# Side-chain chemistry at an antibody interface with a HicB family antitoxin

A surface that mixes carboxylates, amides and nonpolar side chains poses a difficult chemical problem, because a binder must compensate each polar group for the water it displaces while also fitting the hydrophobic parts. The site studied here, spread over helix, strand and loop in a type II toxin-antitoxin system HicB family antitoxin from Dyadobacter, was such a surface.

Target sequence: MKKPKIVLEVIKEEDGFSAIADIDDKFIGTQGDNMDELKQNILEVVNLTFSEDGFTYSIDEIELRLPIEKPETLLH

Starting antibody Fv: VH: QVQLVQSGAEVKKPGASVKVSCKASGYTFTNSYMHWVRQAPGQGLEWMGRINANKGETKYAPRLQDRVTMTRDTSTSTVYMELSSLRSEDTAVYYCARSNHSLHASQDYWGQGTTVTVSS VL: DVVMTQSPLSLPVTLGQPASISCKSSQSLQLTKLISMLNWFQQRPGQSPRRLIYEASKRDSGVPDRFSGSGSGTDFTLKISRVEAEDVGVYYCMQLRHMRPTFGQGTRLEIK

The two are predicted to dock like this:
């Protein structure tokens, strides 16, 4: 079994961040109040999810696609 | 097996403080958040806040943020919720509820509840 | 904060008959096109809440298959296909799409 490449979409929330992905039919979803907390939570959830397949990830092995401004968040 | 065991019932006077404990077992305490939810008699559930068990960082409901403090002790796997300047409307059952960092494991285990009665 | 509105607030049901509870949110709960961040809880008399359904439609371990959840976006439904005496209690929806979780008012299910 090949070690999956992990890419998460990061979503900016009003009071924090969410990170999500679907990888090899496994959903990964987590949250954090700030980017440091989010990254810590991402690392923990990814390793929990893929440990049963015998894989371990460092944060450098996980790509984050950073947020863009949500369309419904209009200035004015 | 995951267990959350809360401290016993409390009777308090208006203006006092109460500190409720929630002792966790059966999972890795530091890989989790602990939420606090209260329920006034005959009323629905109100989210009060949560604490990151590893880092101790907190987020509180805006309505309560001036009066609530959550702390934890990693050596005893215990979370504490303290509510100050008690009023009669704070009479409620107070629950702790666990979640880990995965969105699938949100409030999946609850403590038995702690009744706090505020009366003169 | 996201407002969660349940209906009905009181639901008398004859044993063996179906029950349906509506939950509407003031904002979308979609995390993805396929994933709605909405949980259902059951609180039996004198007990702590118990999670029944997560992600709008996924049943927790040990929850009977007569319970089902459906919906997406802002409109969600909990159904009990055949009500049993043990189902008496209050049912809550809760959103966790937005960082501060909020609950619906609760629906009290009673046997008439």
């Amino acid at each position: 079994m090949k070690k999956p490449k992990i890419v998460l979409e990061v979503i900016k929330e009003e009071d924090g961040f969410s990170a999500i992905a679907d990888i090899d039919d496994k959903f990964i979803g987590t949250q954090g109040d700030n980017m440091d907390e989010l990254k810590q939570n991402i690392l923990e959830v990814v390793n929990l999810t893929f440990s049963e397949d015998g894989f371990t990830y460092s944060i450098d092995e996980i790509e984050l696609r950073l947020p863009i401004e949500k369309p419904e968040t209009l200035l004015h | 097996q995951v267990q959350l065991v809360q401290s016993g019932a409390e009777v308090k006077k208006p203006g006092a403080s109460v500190k409720v404990s929630c002792k966790a077992s059966g999972y890795t305490f530091t890989n989790s958040y602990m939420h606090w939810v209260r329920q006034a008699p005959g009323q629905g559930l109100e989210w009060m806040g949560r604490i990151n068990a590893n880092k101790g960082e907190t987020k509180y409901a805006p309505r309560l943020q001036d009066r609530v403090t959550m702390t934890r002790d990693t050596s005893t796997s215990t979370v504490y919720m303290e509510l100050s300047s008690l009023r009669s409307e704070d009479t409620a059952v107070y629950y702790c509820a666990r979640s880990n960092h995965s969105l699938h494991a949100s409030q999946d285990y609850w403590g038995q509840g702690t009744t706090v009665t505020v009366s003169s | 904060d996201v407002v969660m509105t349940q209906s009905p607030l009181s639901l008398p049901v004859t044993l063996g008959q179906p029950a349906s509870i509506s939950c509407k949110s003031s904002q979308s709960l979609q995390l993805t096109k396929l994933i709605s961040m909405l949980n259902w809880f059951q609180q039996r008399p004198g007990q702590s809440p118990r999670r029944l359904i997560y992600e709008a439609s996924k049943r927790d371990s040990g929850v009977p298959d007569r319970f089902s959840g459906s919906g997406s976006g802002t409109d969600f439904t909990l159904k009990i296909s055949r009500v049993e005496a043990e189902d008496v209690g209050v049912y809550y929806c809760m959103q966790l799409r937005h960082m501060r979780p909020t609950f619906g008012q609760g629906t009290r299910l009673e046997i008439k």

The antibody's heavy and light chains are marked HC and LC, and numbering is sequential along each chain. Each round compared a variant with the incumbent, the best design up to that point. Every structure and binding outcome described here was computed rather than measured.

## 1. HC L103F and LC I35T

Swapping in HC L103F and LC I35T gave a variant predicted to be about level with the incumbent, the starting design. The swaps put an aromatic ring in CDR-H3 and a small polar residue in CDR-L1. Neither design could be placed reliably on the target, so contacts offered no explanation, and the start was retained.

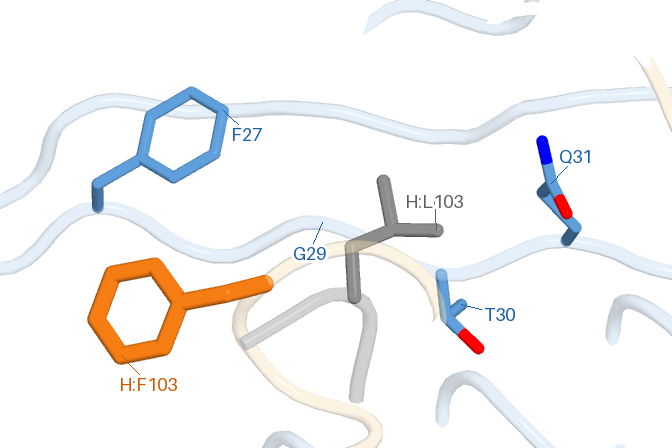
HC L103F near target F27, G29, T30 and Q31, with the old side chain gray, the new one orange and target residues blue. These views use one predicted model apiece and draw its polar contacts as dashes; the description keeps to bonds found in a majority of the models.

## 2. HC L103N and LC M99S

HC L103N with LC M99S weakened predicted binding. Hydrophobic side chains in CDR-H3 and CDR-L3 became polar, which may have left less surface to bury, although no trustworthy pose was available to check this. Both swaps were dropped.

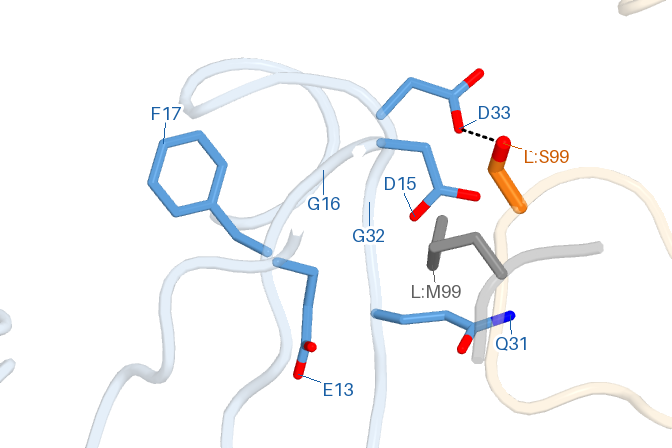
LC M99S near target E13, D15, Q31 and D33.

## 3. HC H101T and LC M99T

With HC H101T and LC M99T, the antibody was expected to bind less well. A short, branched threonine replaced both an imidazole in CDR-H3 and a flexible thioether in CDR-L3. The binding geometry remained uncertain, and the incumbent stayed.

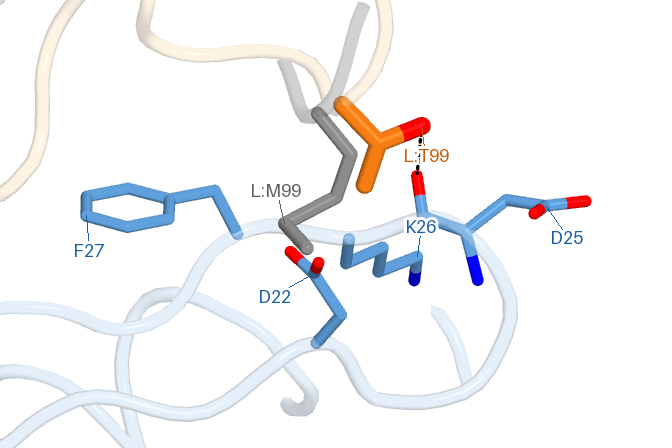
LC M99T near target D22, D25, K26 and F27, with the old binder laid onto the new pose.

## 4. HC R50Y and HC H101N

The computed effect of HC R50Y and HC H101N was reduced target engagement. The pair removed a positive charge from CDR-H2 and a ring from CDR-H3. Losing a cation could matter against an acidic site, but without a dependable pose this was conjecture. Neither swap was kept.

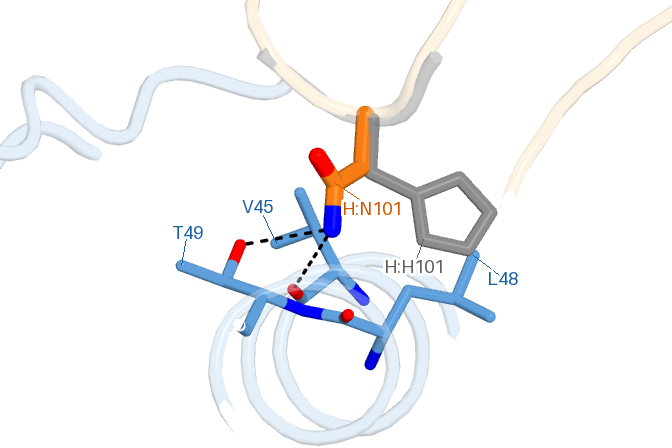
HC H101N near target V45, L48 and T49, with the old binder laid onto the new pose.

## 5. HC L103V and LC R97L

HC L103V with LC R97L read as a probable loss in predicted affinity. The first shortened a CDR-H3 side chain, and the second neutralized a charge in CDR-L3. The models again settled on no clear arrangement, leaving the loss unexplained and the start in place.

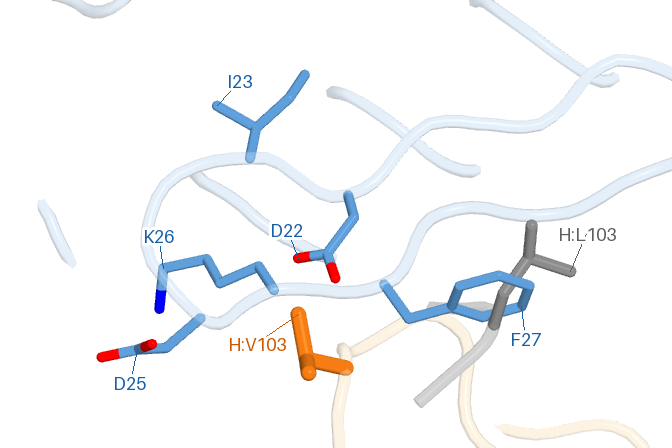
HC L103V near target D22, I23, K26 and F27, with the old binder laid onto the new pose.

## 6. HC K59R and HC H101F

A variant carrying HC K59R and HC H101F was predicted to come out roughly even with the incumbent. CDR-H2 kept its positive charge, while CDR-H3 exchanged a polar ring for a nonpolar one. No reliable contacts emerged, and the pair was not adopted.

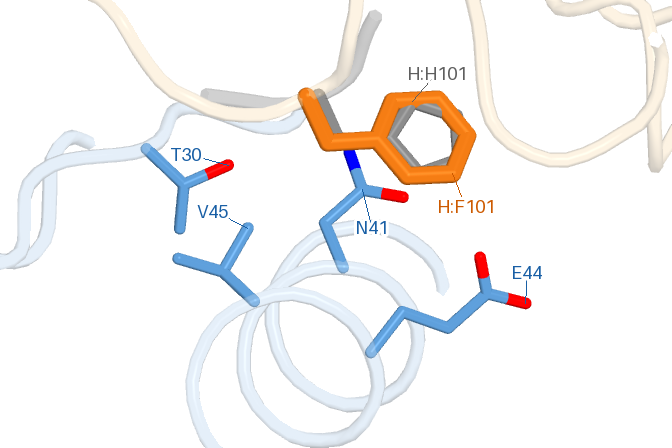
HC H101F near target T30, N41, E44 and V45.

## 7. HC E57T and HC H101F

HC E57T with HC H101F strengthened predicted binding, and this variant became the incumbent. The antibody now took up a well-defined pose. In CDR-H2, HC T57 hydrogen-bonded to target E37. In CDR-H3, HC F101 made a backbone hydrogen bond to target T30 and rested against N41 and E44 on the target helix.

Removing a carboxylate near target E37 plausibly relieved repulsion. The neutral result for HC H101F in round 6 fitted that view, but it had a different partner there, so neither swap was isolated.

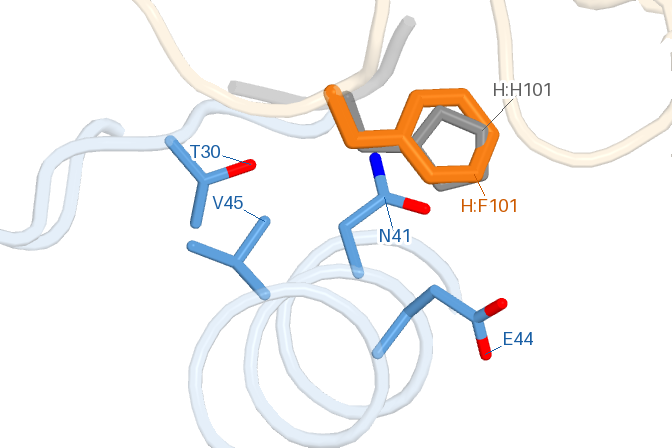
HC H101F beside target T30, N41, E44 and V45.

## 8. HC N31D and HC L103E

Once HC N31D and HC L103E were made, the antibody was expected to bind worse, and the pair was discarded. In the incumbent, HC N31 of CDR-H1 lay against target E44 and hydrogen-bonded to it. HC L103 covered the target strand at G29, T30 and Q31, with a main-chain hydrogen bond to the backbone of G29.

The variant lost its defined pose. An aspartate facing a glutamate and a charge replacing a packed leucine were both plausible causes.

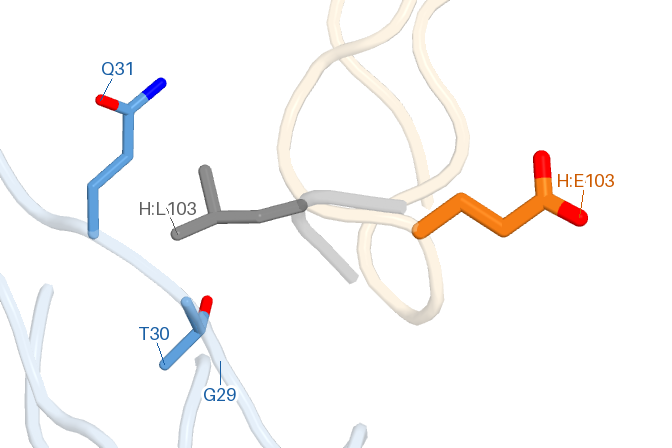
HC L103E near target G29, T30 and Q31, with the variant laid onto the earlier design's pose.

## 9. HC S102F and HC L103N

Under HC S102F and HC L103N, modelled target engagement fell far below that of the incumbent. HC S102 had contacted target V45, and its CDR-H3 neighbor HC L103 had lain along the strand, but the variant could not be positioned with confidence. Phenylalanine may have crowded the site, or asparagine may have replaced leucine's nonpolar surface poorly. Both were rejected.

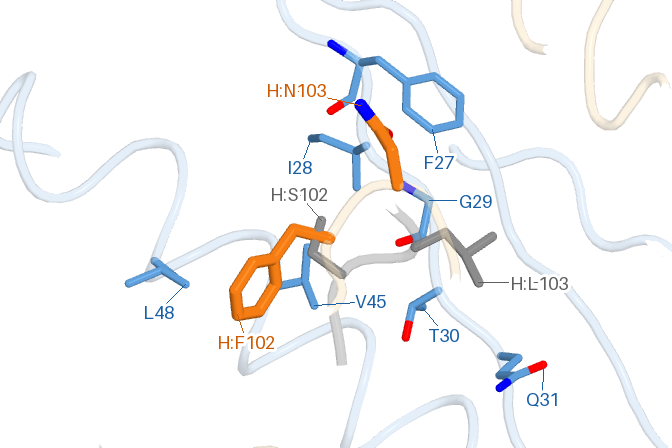
HC S102F and HC L103N near target F27 to Q31, V45 and L48, with the variant laid onto the earlier design's pose.

## 10. HC T57N and HC Q107M

HC T57N with HC Q107M read as a large gain in predicted affinity, and both were carried forward. Where threonine had bonded only to target E37, HC N57 bonded to target D33 as well. Nearby, HC N52 gained a hydrogen bond to target E37.

An amide can donate hydrogen bonds to neighboring carboxylates without adding negative charge, which probably suited this patch. HC position 107 in CDR-H3 made no persistent target contact before or after, although an indirect contribution could not be excluded.

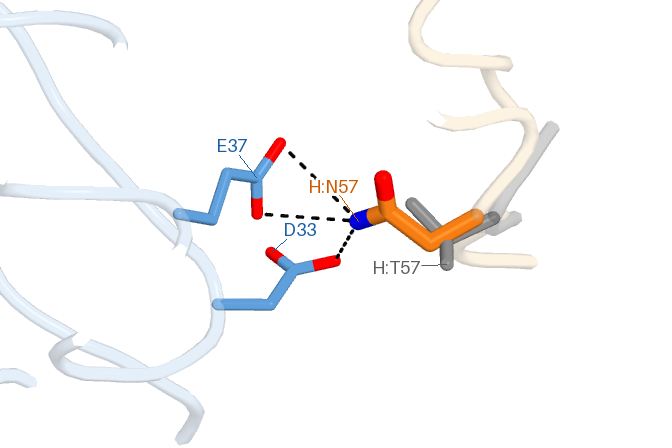
HC T57N near target D33 and E37.

## 11. HC N57D and LC I35R

The variant with HC N57D and LC I35R was predicted to finish behind the incumbent and was set aside. HC D57 lost the hydrogen bonds to target D33 and E37 and placed a negative charge close to the latter. HC K55 also lost contact with target E37.

LC R35 lay against target F27, as isoleucine had. The contacts therefore pointed toward repulsion in CDR-H2, without ruling out a cost from the arginine.

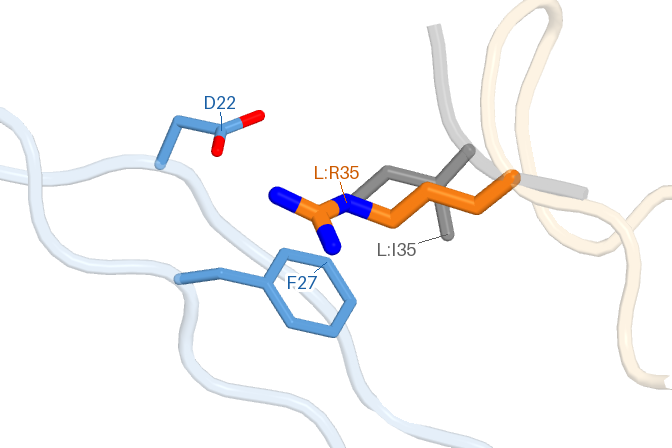
LC I35R near target D22 and F27.

## 12. HC F101H and HC S102H

HC F101H and HC S102H together strengthened modelled binding and gave a new incumbent. HC H101, the starting residue, preserved the backbone bond to target T30 and the packing against N41 and E44, while adding hydrogen bonds to both helix residues.

HC S102 had touched only target V45, whereas HC H102 also reached target F27, I28 and G29 and hydrogen-bonded to the backbone of F27 and G29. Imidazole combines a flat packing face with polar nitrogens, a likely match for this junction of helix and strand.

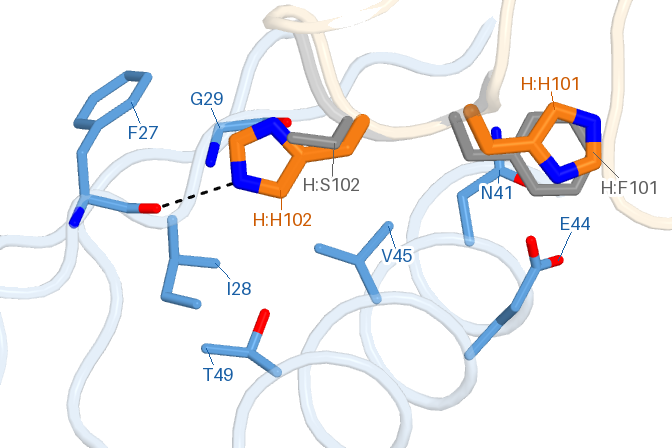
HC F101H and HC S102H near target F27, I28, G29, N41, E44 and V45.

## 13. HC Y33L and HC H102Q

With HC Y33L and HC H102Q, the antibody was expected to bind far worse, so the incumbent stood. HC Y33 in CDR-H1 had leaned on target Q31 and hydrogen-bonded to E37 and N41. Leucine, lacking both ring and hydroxyl, held no lasting contact.

HC Q102 retained target V45 but let go of the strand. HC H101 also lost its bond to target N41 and its packing against E44, suggesting that these contacts supported one another.

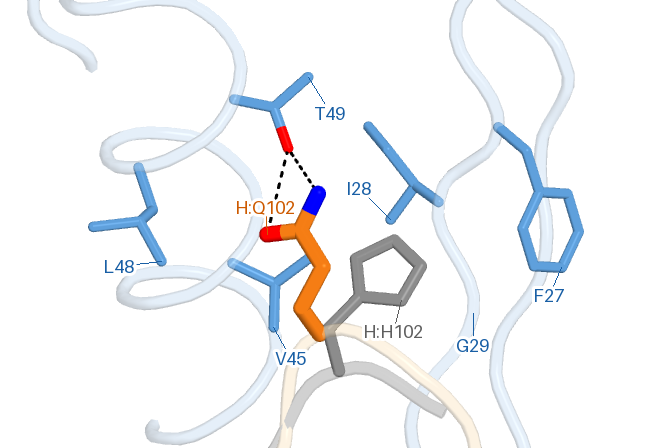
HC H102Q near target F27, I28, G29 and V45.

## 14. HC N52D and LC E55D

The predicted effect of HC N52D with LC E55D was poorer engagement, and neither was retained. In CDR-H2, a hydrogen bond to target E37 gave way to a close approach of like charges, echoing round 11. In CDR-L2, the shorter LC D55 lost a glancing contact with target F27. HC H102 also lost its contacts with target I28 and G29, so repulsion may have been only part of the cost.

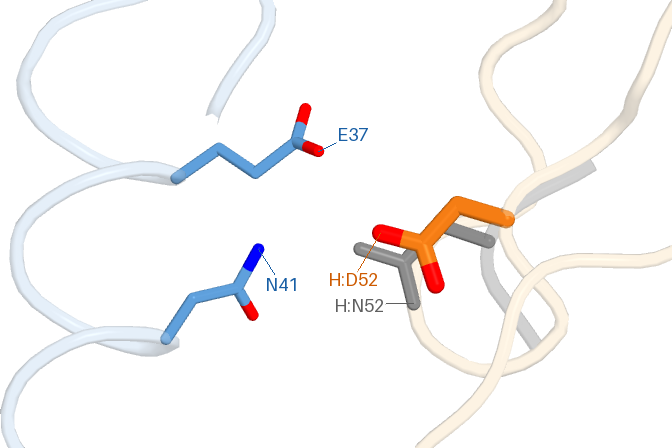
HC N52D near target E37 and N41.

## 15. HC H104P and LC L96G

HC H104P with LC L96G read as a probable gain in computed affinity, and both were kept. HC H104 in CDR-H3 had only grazed target F27, whereas proline sat against it, joined by LC T32. LC position 96 in CDR-L3 had no consistent target contact with either residue.

Proline offers a nonpolar ring and restricts the backbone, and glycine may have given the loops room to adjust. Their contributions could not be separated, and the gain came although HC H102 lost its bond and packing with target G29.

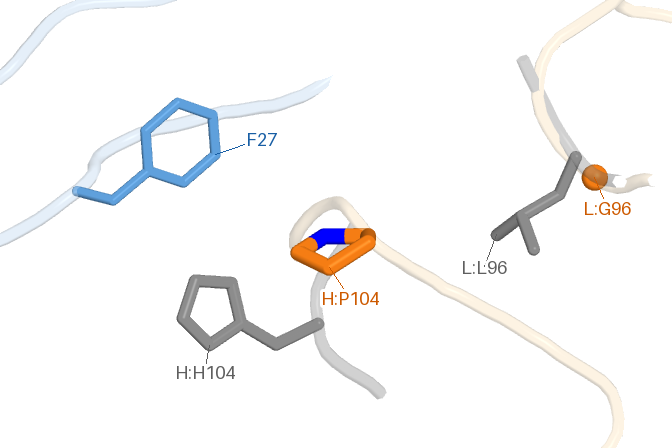
HC H104P and LC L96G with target F27.

## The resulting design and what the site favored

The round 15 variant was the best overall and ranked far above the start in predicted binding. It differed from the start by HC E57N, S102H, H104P and Q107M, and by LC L96G.

Final sequence: VH: QVQLVQSGAEVKKPGASVKVSCKASGYTFTNSYMHWVRQAPGQGLEWMGRINANKGNTKYAPRLQDRVTMTRDTSTSTVYMELSSLRSEDTAVYYCARSNHHLPASMDYWGQGTTVTVSS VL: DVVMTQSPLSLPVTLGQPASISCKSSQSLQLTKLISMLNWFQQRPGQSPRRLIYEASKRDSGVPDRFSGSGSGTDFTLKISRVEAEDVGVYYCMQGRHMRPTFGQGTRLEIK

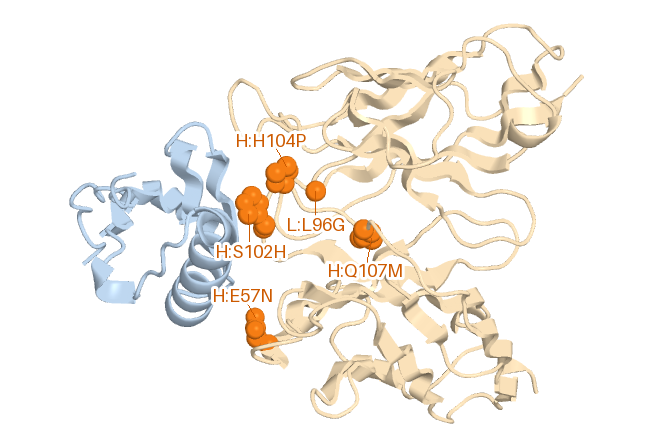
The whole final complex, with the target pale blue, the binder pale orange and side chains that differ from the start as orange spheres.

Opposite the target's acids, the predictions favored hydrogen-bond donors and cations. HC Y33, N52 and N57 converged on target E37. Salt bridges joined HC R50 and K59 to target D33, HC K59 and LC R100 to target D15, and LC R97 to target E13.

Between helix and strand, the models favored polar rings at HC H101 and H102, followed by a nonpolar HC L103 whose backbone paired with target G29. Around target F27 they favored close nonpolar contact, supplied by HC P104 and LC L31, T32 and I35.

The predictions argued against acidic residues at HC positions 52 and 57, polar or smaller replacements for HC L103, and giving up the rings of HC Y33 and H102. Because the swaps came in pairs, each preference remained an inference, and the most consistent was to face the target's carboxylates with donors rather than more negative charge.